# A nanobody against a Thermogladius DUF86 protein

The target is a DUF86 domain-containing protein from Thermogladius.

Target sequence: MSSLSLEDMLTSLKKLVDDFEEIIDFAKGIRYASDRKLIKGFIQRLSNALDKTSWLLEEYGKATTGDPLMLKYIQTYHAYLTMVTIPYLKDLLYEALFELEKKGFREECDDLRVLRDRISLFLKASVEV

Starting nanobody: QVQLVESGGGSVQAGGSLRLSCAASGNTSSIIAMGWFRQAPGKEREGVAALSTRSGGTYYADSVKGRFTVSLDNAKNTVYLQMNSLKPEDTALYYCAAGYLFVGGKAFNEEYFQYWGQGTQVTVSA

Co-folded model of the target and the binder:
């Protein structure tokens, strides 16, 4: 059992930002999808990325000592992820759900609503940490 | 969309042991936290033990540390609570709970648990 180094934490945060930016690109088109397989693929990728945010919540609050410049970068990437990137994705999901529900993708929309709920809870938890 | 079913409760003498089980079914892919809460008559529900389904990290209430062990069998989607050295004050209705987040230091915040079982009774006689 070991805590992550500040370098590992920063690397993980940068990767999470990259992962979510790719998901945002995917999400911009998902409301136009008519292929169920494409929608399910998006759901799987979003689910995997959200799993990594759980890891972040477990570890981020432990990063309280160390190089001040490193801590500042960690805080900056964390803020970008939680205040810009993921909130934007949440808005895109709202738009996608509105359109996909009209097309009758009920099961996929149920899954997306669970993922949107996970996002909302993550964002709330991130403010409290 | 997730159902939790507890089992393994019962009556036992002080000093005895019980093992509770909680089988999860449905769409469990988003479940990050699983845990056990308990409620004695006339008291507020309190956290007992929780774990992360991803990291395996565990968290225990001070009153049960060293006596209770929470564990997960991923193959069966089942979380367990091994309760040893039971005391009369452990008497309560024990609930399994599952949720979307596991937050270190706040593992027992009930708002992080979206799904709850119906509970299984544990009674410990003096």

The site is mostly helical. It combines hydrophobic target residues (L57, V114, L121, F122, A125) with polar and charged ones (D51, S54, E58, R118, K124, E128), and all three CDR loops of the nanobody reach it.

All structures and binding outcomes described here are computed rather than measured. Numbering runs sequentially along each chain, and residues belong to the nanobody unless attributed to the target.

## 1. S30D and R54I

Together, S30D in CDR1 and R54I in CDR2 are predicted to be strongly deleterious. S30 hydrogen-bonds to target R118, and R54 forms a salt bridge with target D51. Isoleucine cannot keep that bridge, but the variant has no reliable modelled placement, and either substitution could be responsible.

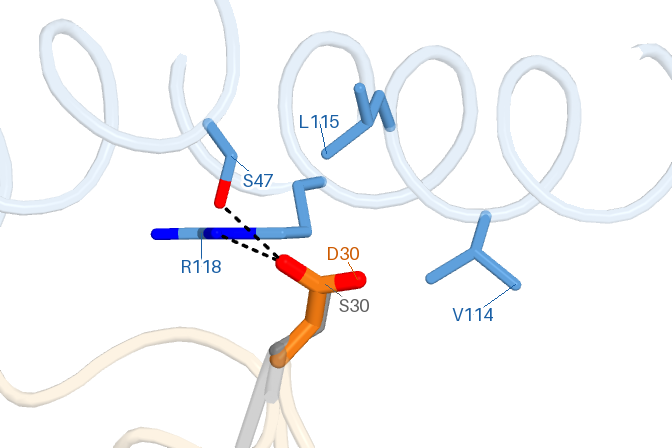
S30D near target V114 and R118, with the old side chain gray, the new one orange and target residues blue. The close-ups each come from a single predicted structure, whose polar contacts are dashed; only those that persist from model to model count as bonds in the text.

## 2. Y100W and Y112Q

With Y100W and Y112Q in CDR3, predicted affinity decreases sharply. Y100 lies against target V114, R118 and L121, while Y112 touches target A125 and hydrogen-bonds to target E128. Enlarging one ring and removing the other may disturb both patches, though the new contacts are uncertain.

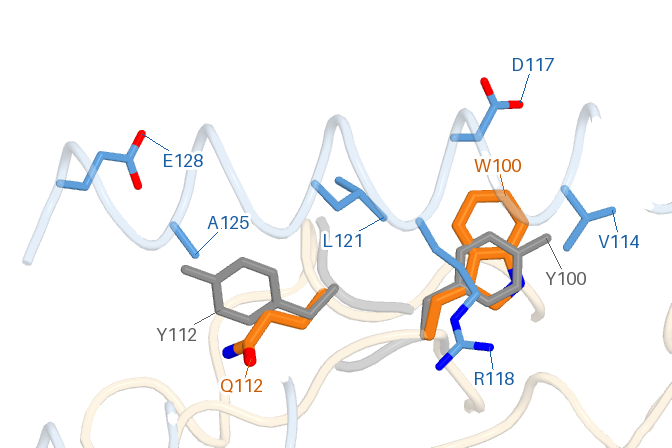
Y100W and Y112Q beside target V114, R118, L121, A125 and E128.

## 3. L101M

L101M in CDR3 makes the modelled interaction much weaker. L101 nestles among target L57, L121 and F122. Methionine is also hydrophobic but unbranched and more flexible, which suggests that this patch selects for shape as well.

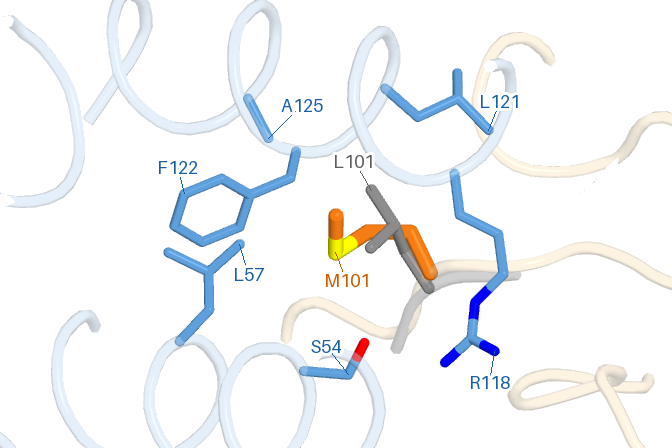
L101M among target L57, L121, F122 and A125.

## 4. V103S and Y112V

The predicted effect of V103S and Y112V in CDR3 is strongly negative. Serine offers less nonpolar surface where V103 meets target L57, and valine lacks the reach of Y112 toward target A125 and E128. Either loss could explain the result.

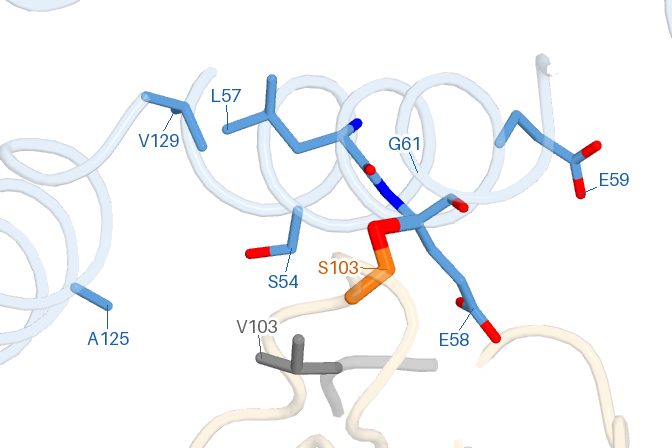
V103S near target L57, E58 and G61.

## 5. Y100N and L101V

Combining Y100N with L101V is predicted to be highly damaging. The original pair covers target L57, V114, R118, L121 and F122. Both replacements are smaller and asparagine is polar, so they probably bury less of this surface.

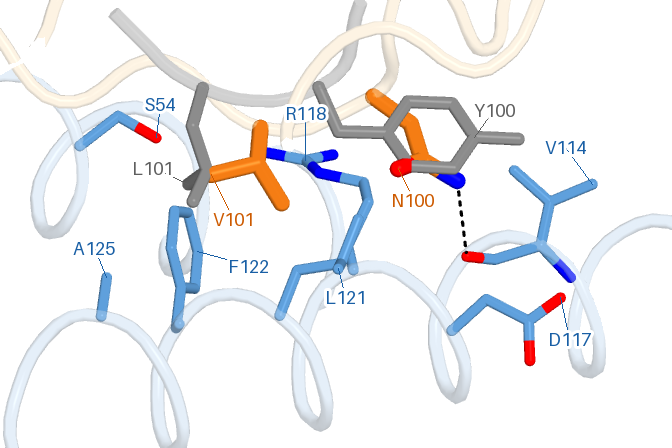
Y100N and L101V beside target V114, R118, L121 and F122.

## 6. K106Y

K106Y in CDR3 greatly decreases predicted affinity. K106 only grazes target E128, so the contacts do not readily explain so large an effect. Losing a positive charge near that glutamate may contribute.

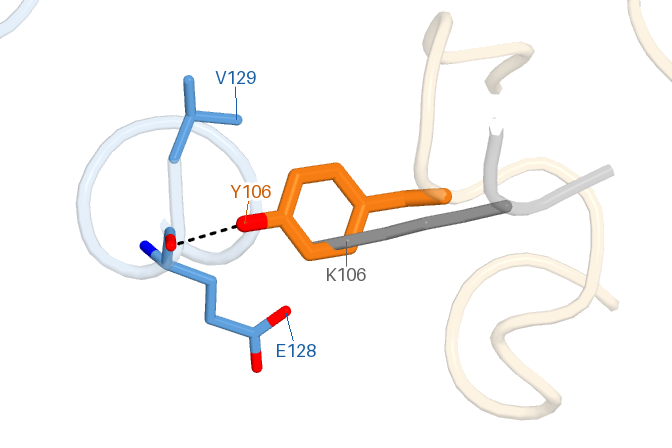
K106Y near target E128 and V129.

## 7. I32V

I32V in CDR1 is predicted to be neutral. Both side chains rest against target S54, so the extra carbon of isoleucine appears to add little. The substitution is not carried forward.

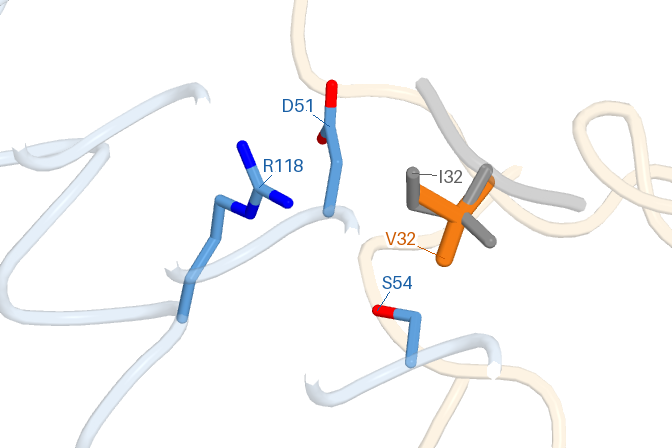
I32V beside target D51, S54 and R118.

## 8. Y112L

With Y112L alone, the modelled interaction gets much weaker. Leucine has neither the flat ring that tyrosine offers near target A125 nor a hydroxyl for target E128. Hydrophobic character by itself seems insufficient here.

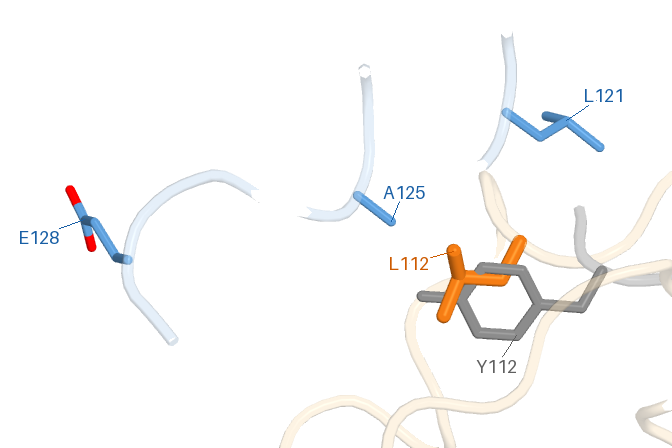
Y112L near target L121, A125 and E128.

## 9. I32R and Y100W

I32R paired with Y100W has a strongly negative predicted effect. Arginine replaces a compact neighbor of target S54 and may be repelled by target R118, against which Y100 lies. Y100W also appears in design 2, but neither design isolates it.

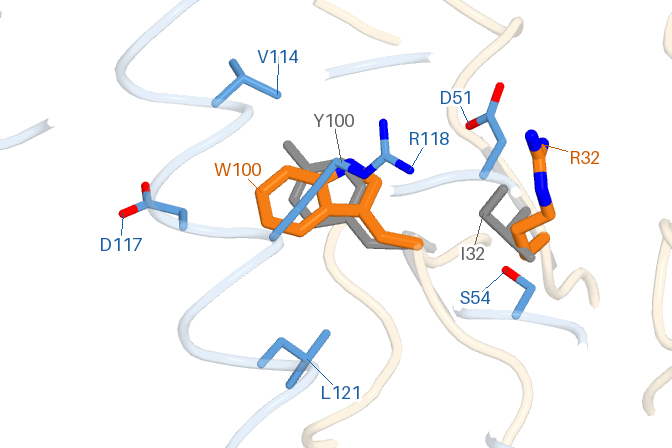
I32R and Y100W beside target D51, S54, R118 and L121.

## 10. S52R

S52R in CDR2 is predicted to be severely deleterious. S52 hydrogen-bonds to target E58. Arginine could in principle pair with that glutamate, but it may be too long for a space that serine already spans. The starting nanobody remains the best design so far.

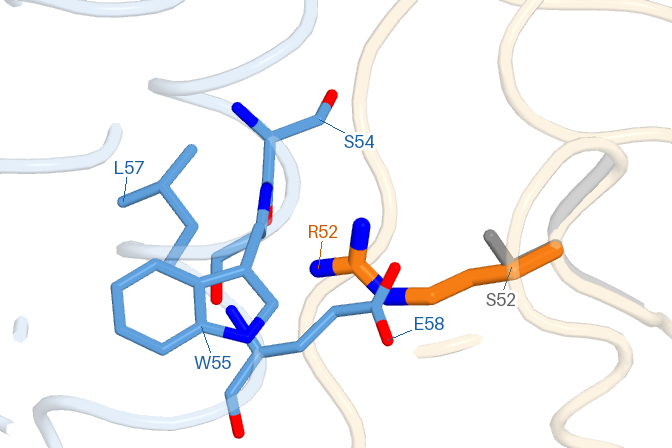
S52R, laid onto the earlier design's pose, near target S54, W55 and E58.

## 11. F102L

F102L in CDR3 increases predicted affinity. F102 presses against target E58, whereas leucine only brushes target S54 and E58. Neighboring L101 gains contact with target S54 and loses target F122, and S30 loses its hydrogen bond to target R118.

These contacts do not clearly explain the gain, although a smaller side chain may let the loop settle more comfortably. This becomes the best design so far.

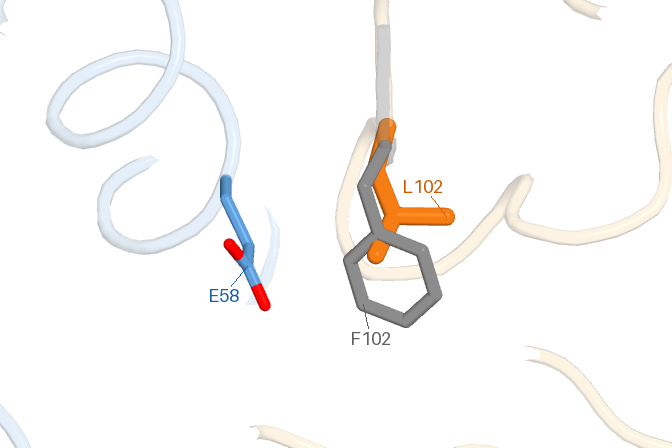
F102L beside target E58.

## 12. G57L and L102P

Adding G57L in CDR2 and L102P in CDR3 makes the modelled interaction far weaker. G57 has no persistent target contact, and L102 meets target S54 and E58 only lightly. The cause may lie in loop shape, since losing glycine and introducing proline both restrict the backbone.

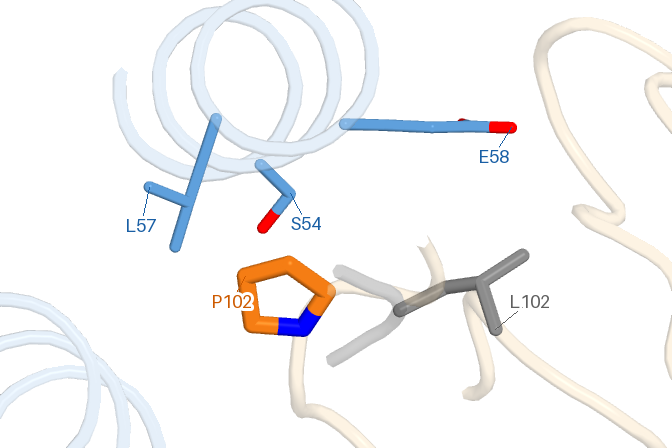
L102P, laid onto the earlier design's pose, near target S54, L57 and E58.

## 13. G105K

G105K in CDR3 is predicted to be deleterious. Lysine reaches target G61, whereas the original glycine has no lasting contact. The added contact may be outweighed by lost backbone freedom or by repulsion from nearby target K62.

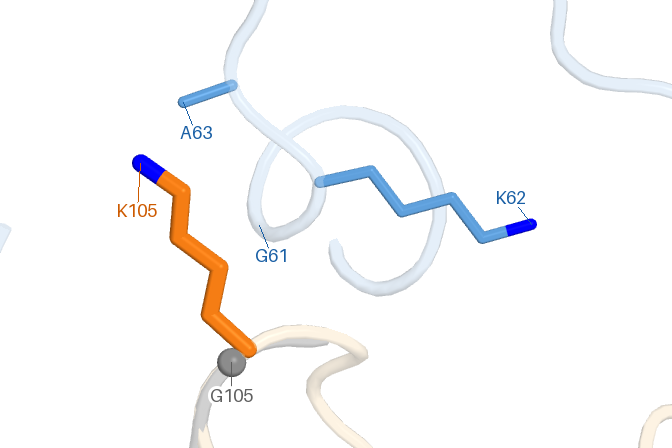
G105K beside target G61, K62 and A63.

## 14. Y100F and G104S

Predicted affinity decreases steeply with Y100F and G104S in CDR3. Phenylalanine keeps the ring that lies against target V114 and R118 but drops the hydroxyl. Serine adds a side chain where G104 skims target L57, E58, G61 and K62. Either the missing hydroxyl or an altered loop could be the cause.

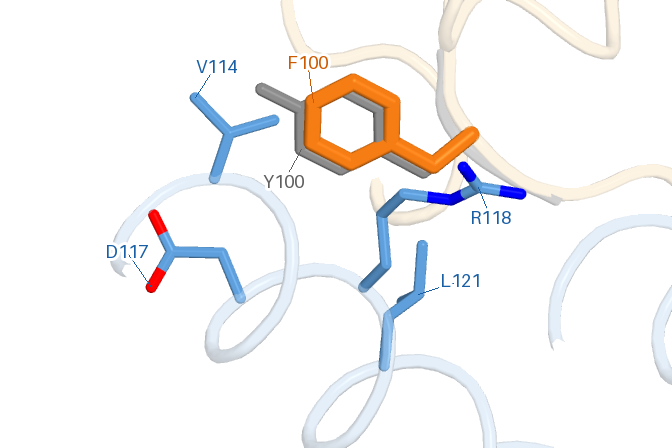
Y100F near target V114, D117, R118 and L121.

## 15. Y100L

On its own, Y100L is predicted to be very damaging. Leucine probably cannot reproduce the broad, flat contact of tyrosine with target V114 and R118. The best design so far still carries only F102L.

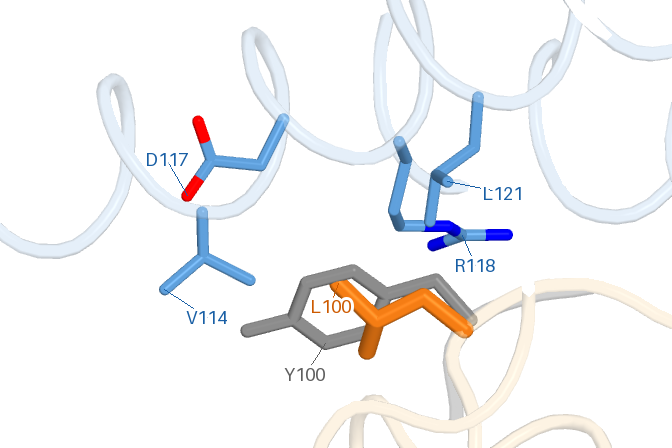
Y100L near target V114, D117, R118 and L121.

## 16. I32Y and Y112W

With I32Y and Y112W, the modelled interaction gets stronger. Y32 keeps the contact with target S54, extends to target W55 and E58, and hydrogen-bonds to that glutamate. W112 retains the contacts that Y112 now has with target L121 and A125, and lies against target E128 instead of hydrogen-bonding to it. Set beside Y112L, this suggests that a large aromatic surface matters more here than the hydroxyl.

Elsewhere, S30 regains its hydrogen bond to target R118, the Y100 backbone bonds to target S54, and L101 reaches target A125. Y100 loses contact with target V114, while R54 no longer rests on target D51 or sits near the like charge of target R118. Both substitutions are carried forward, and neither can be credited alone.

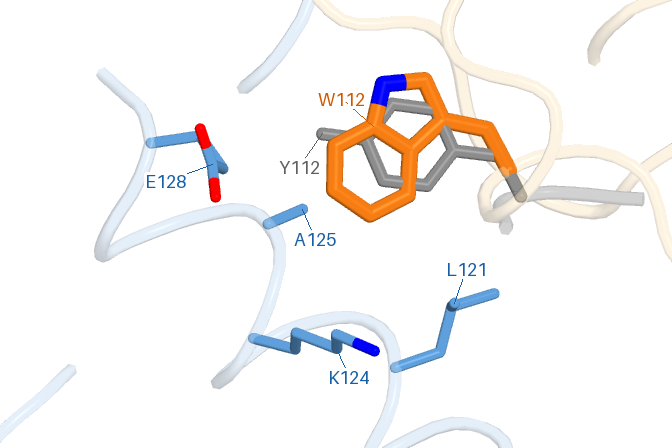
Y112W beside target L121, K124, A125 and E128.

## 17. G104P and E111D

G104P and E111D in CDR3 are together predicted to be beneficial. G104 has a hydrogen bond to the backbone of target E58, which proline exchanges for close contact with target E58, G61 and K62. The shorter D111 preserves the salt bridge from E111 to target K124, and W112 now touches that lysine too.

Y59 and L102 stop resting against target E58, and L102 loses its backbone hydrogen bond there. Proline may compensate by stiffening the loop and adding surface, but its share cannot be separated from that of aspartate. Both are kept.

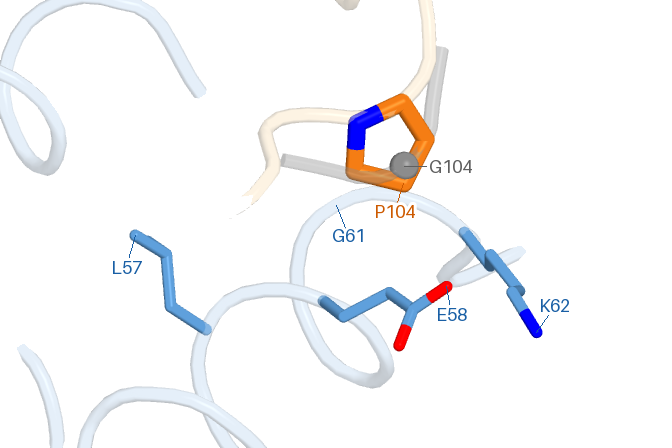
G104P near target L57, E58, G61 and K62.

## What this target wants from a binder

The best design overall carries I32Y, F102L, G104P, E111D and Y112W, and its modelled interaction is much stronger than that of the starting nanobody.

Final sequence: QVQLVESGGGSVQAGGSLRLSCAASGNTSSIYAMGWFRQAPGKEREGVAALSTRSGGTYYADSVKGRFTVSLDNAKNTVYLQMNSLKPEDTALYYCAAGYLLVPGKAFNEDWFQYWGQGTQVTVSA

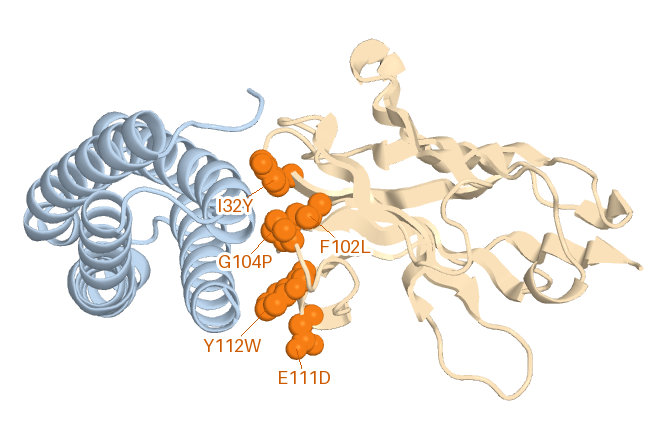
The final complex, with the target pale blue, the nanobody pale orange and side chains that differ from the start as orange spheres.

The predictions favor a CDR3 core with specific shapes: tyrosine at 100 against target R118, leucine at 101 among target L57, L121, F122 and A125, and a large aromatic at 112 over target L121, K124, A125 and E128. Leucine is preferred to phenylalanine at 102, and proline suits 104, at least alongside D111.

Around this core, the favored design supplies polar partners. Y32, S55 and Y59 hydrogen-bond to target E58, and S30 to target D51 and R118. K106 forms a salt bridge with target E128, as does D111 with target K124.

The predictions argue against leucine at 100 or 112, methionine at 101, tyrosine at 106, arginine at 52 and lysine at 105. Substitutions that fare badly only in pairs warrant caution, but their individual effects remain unknown.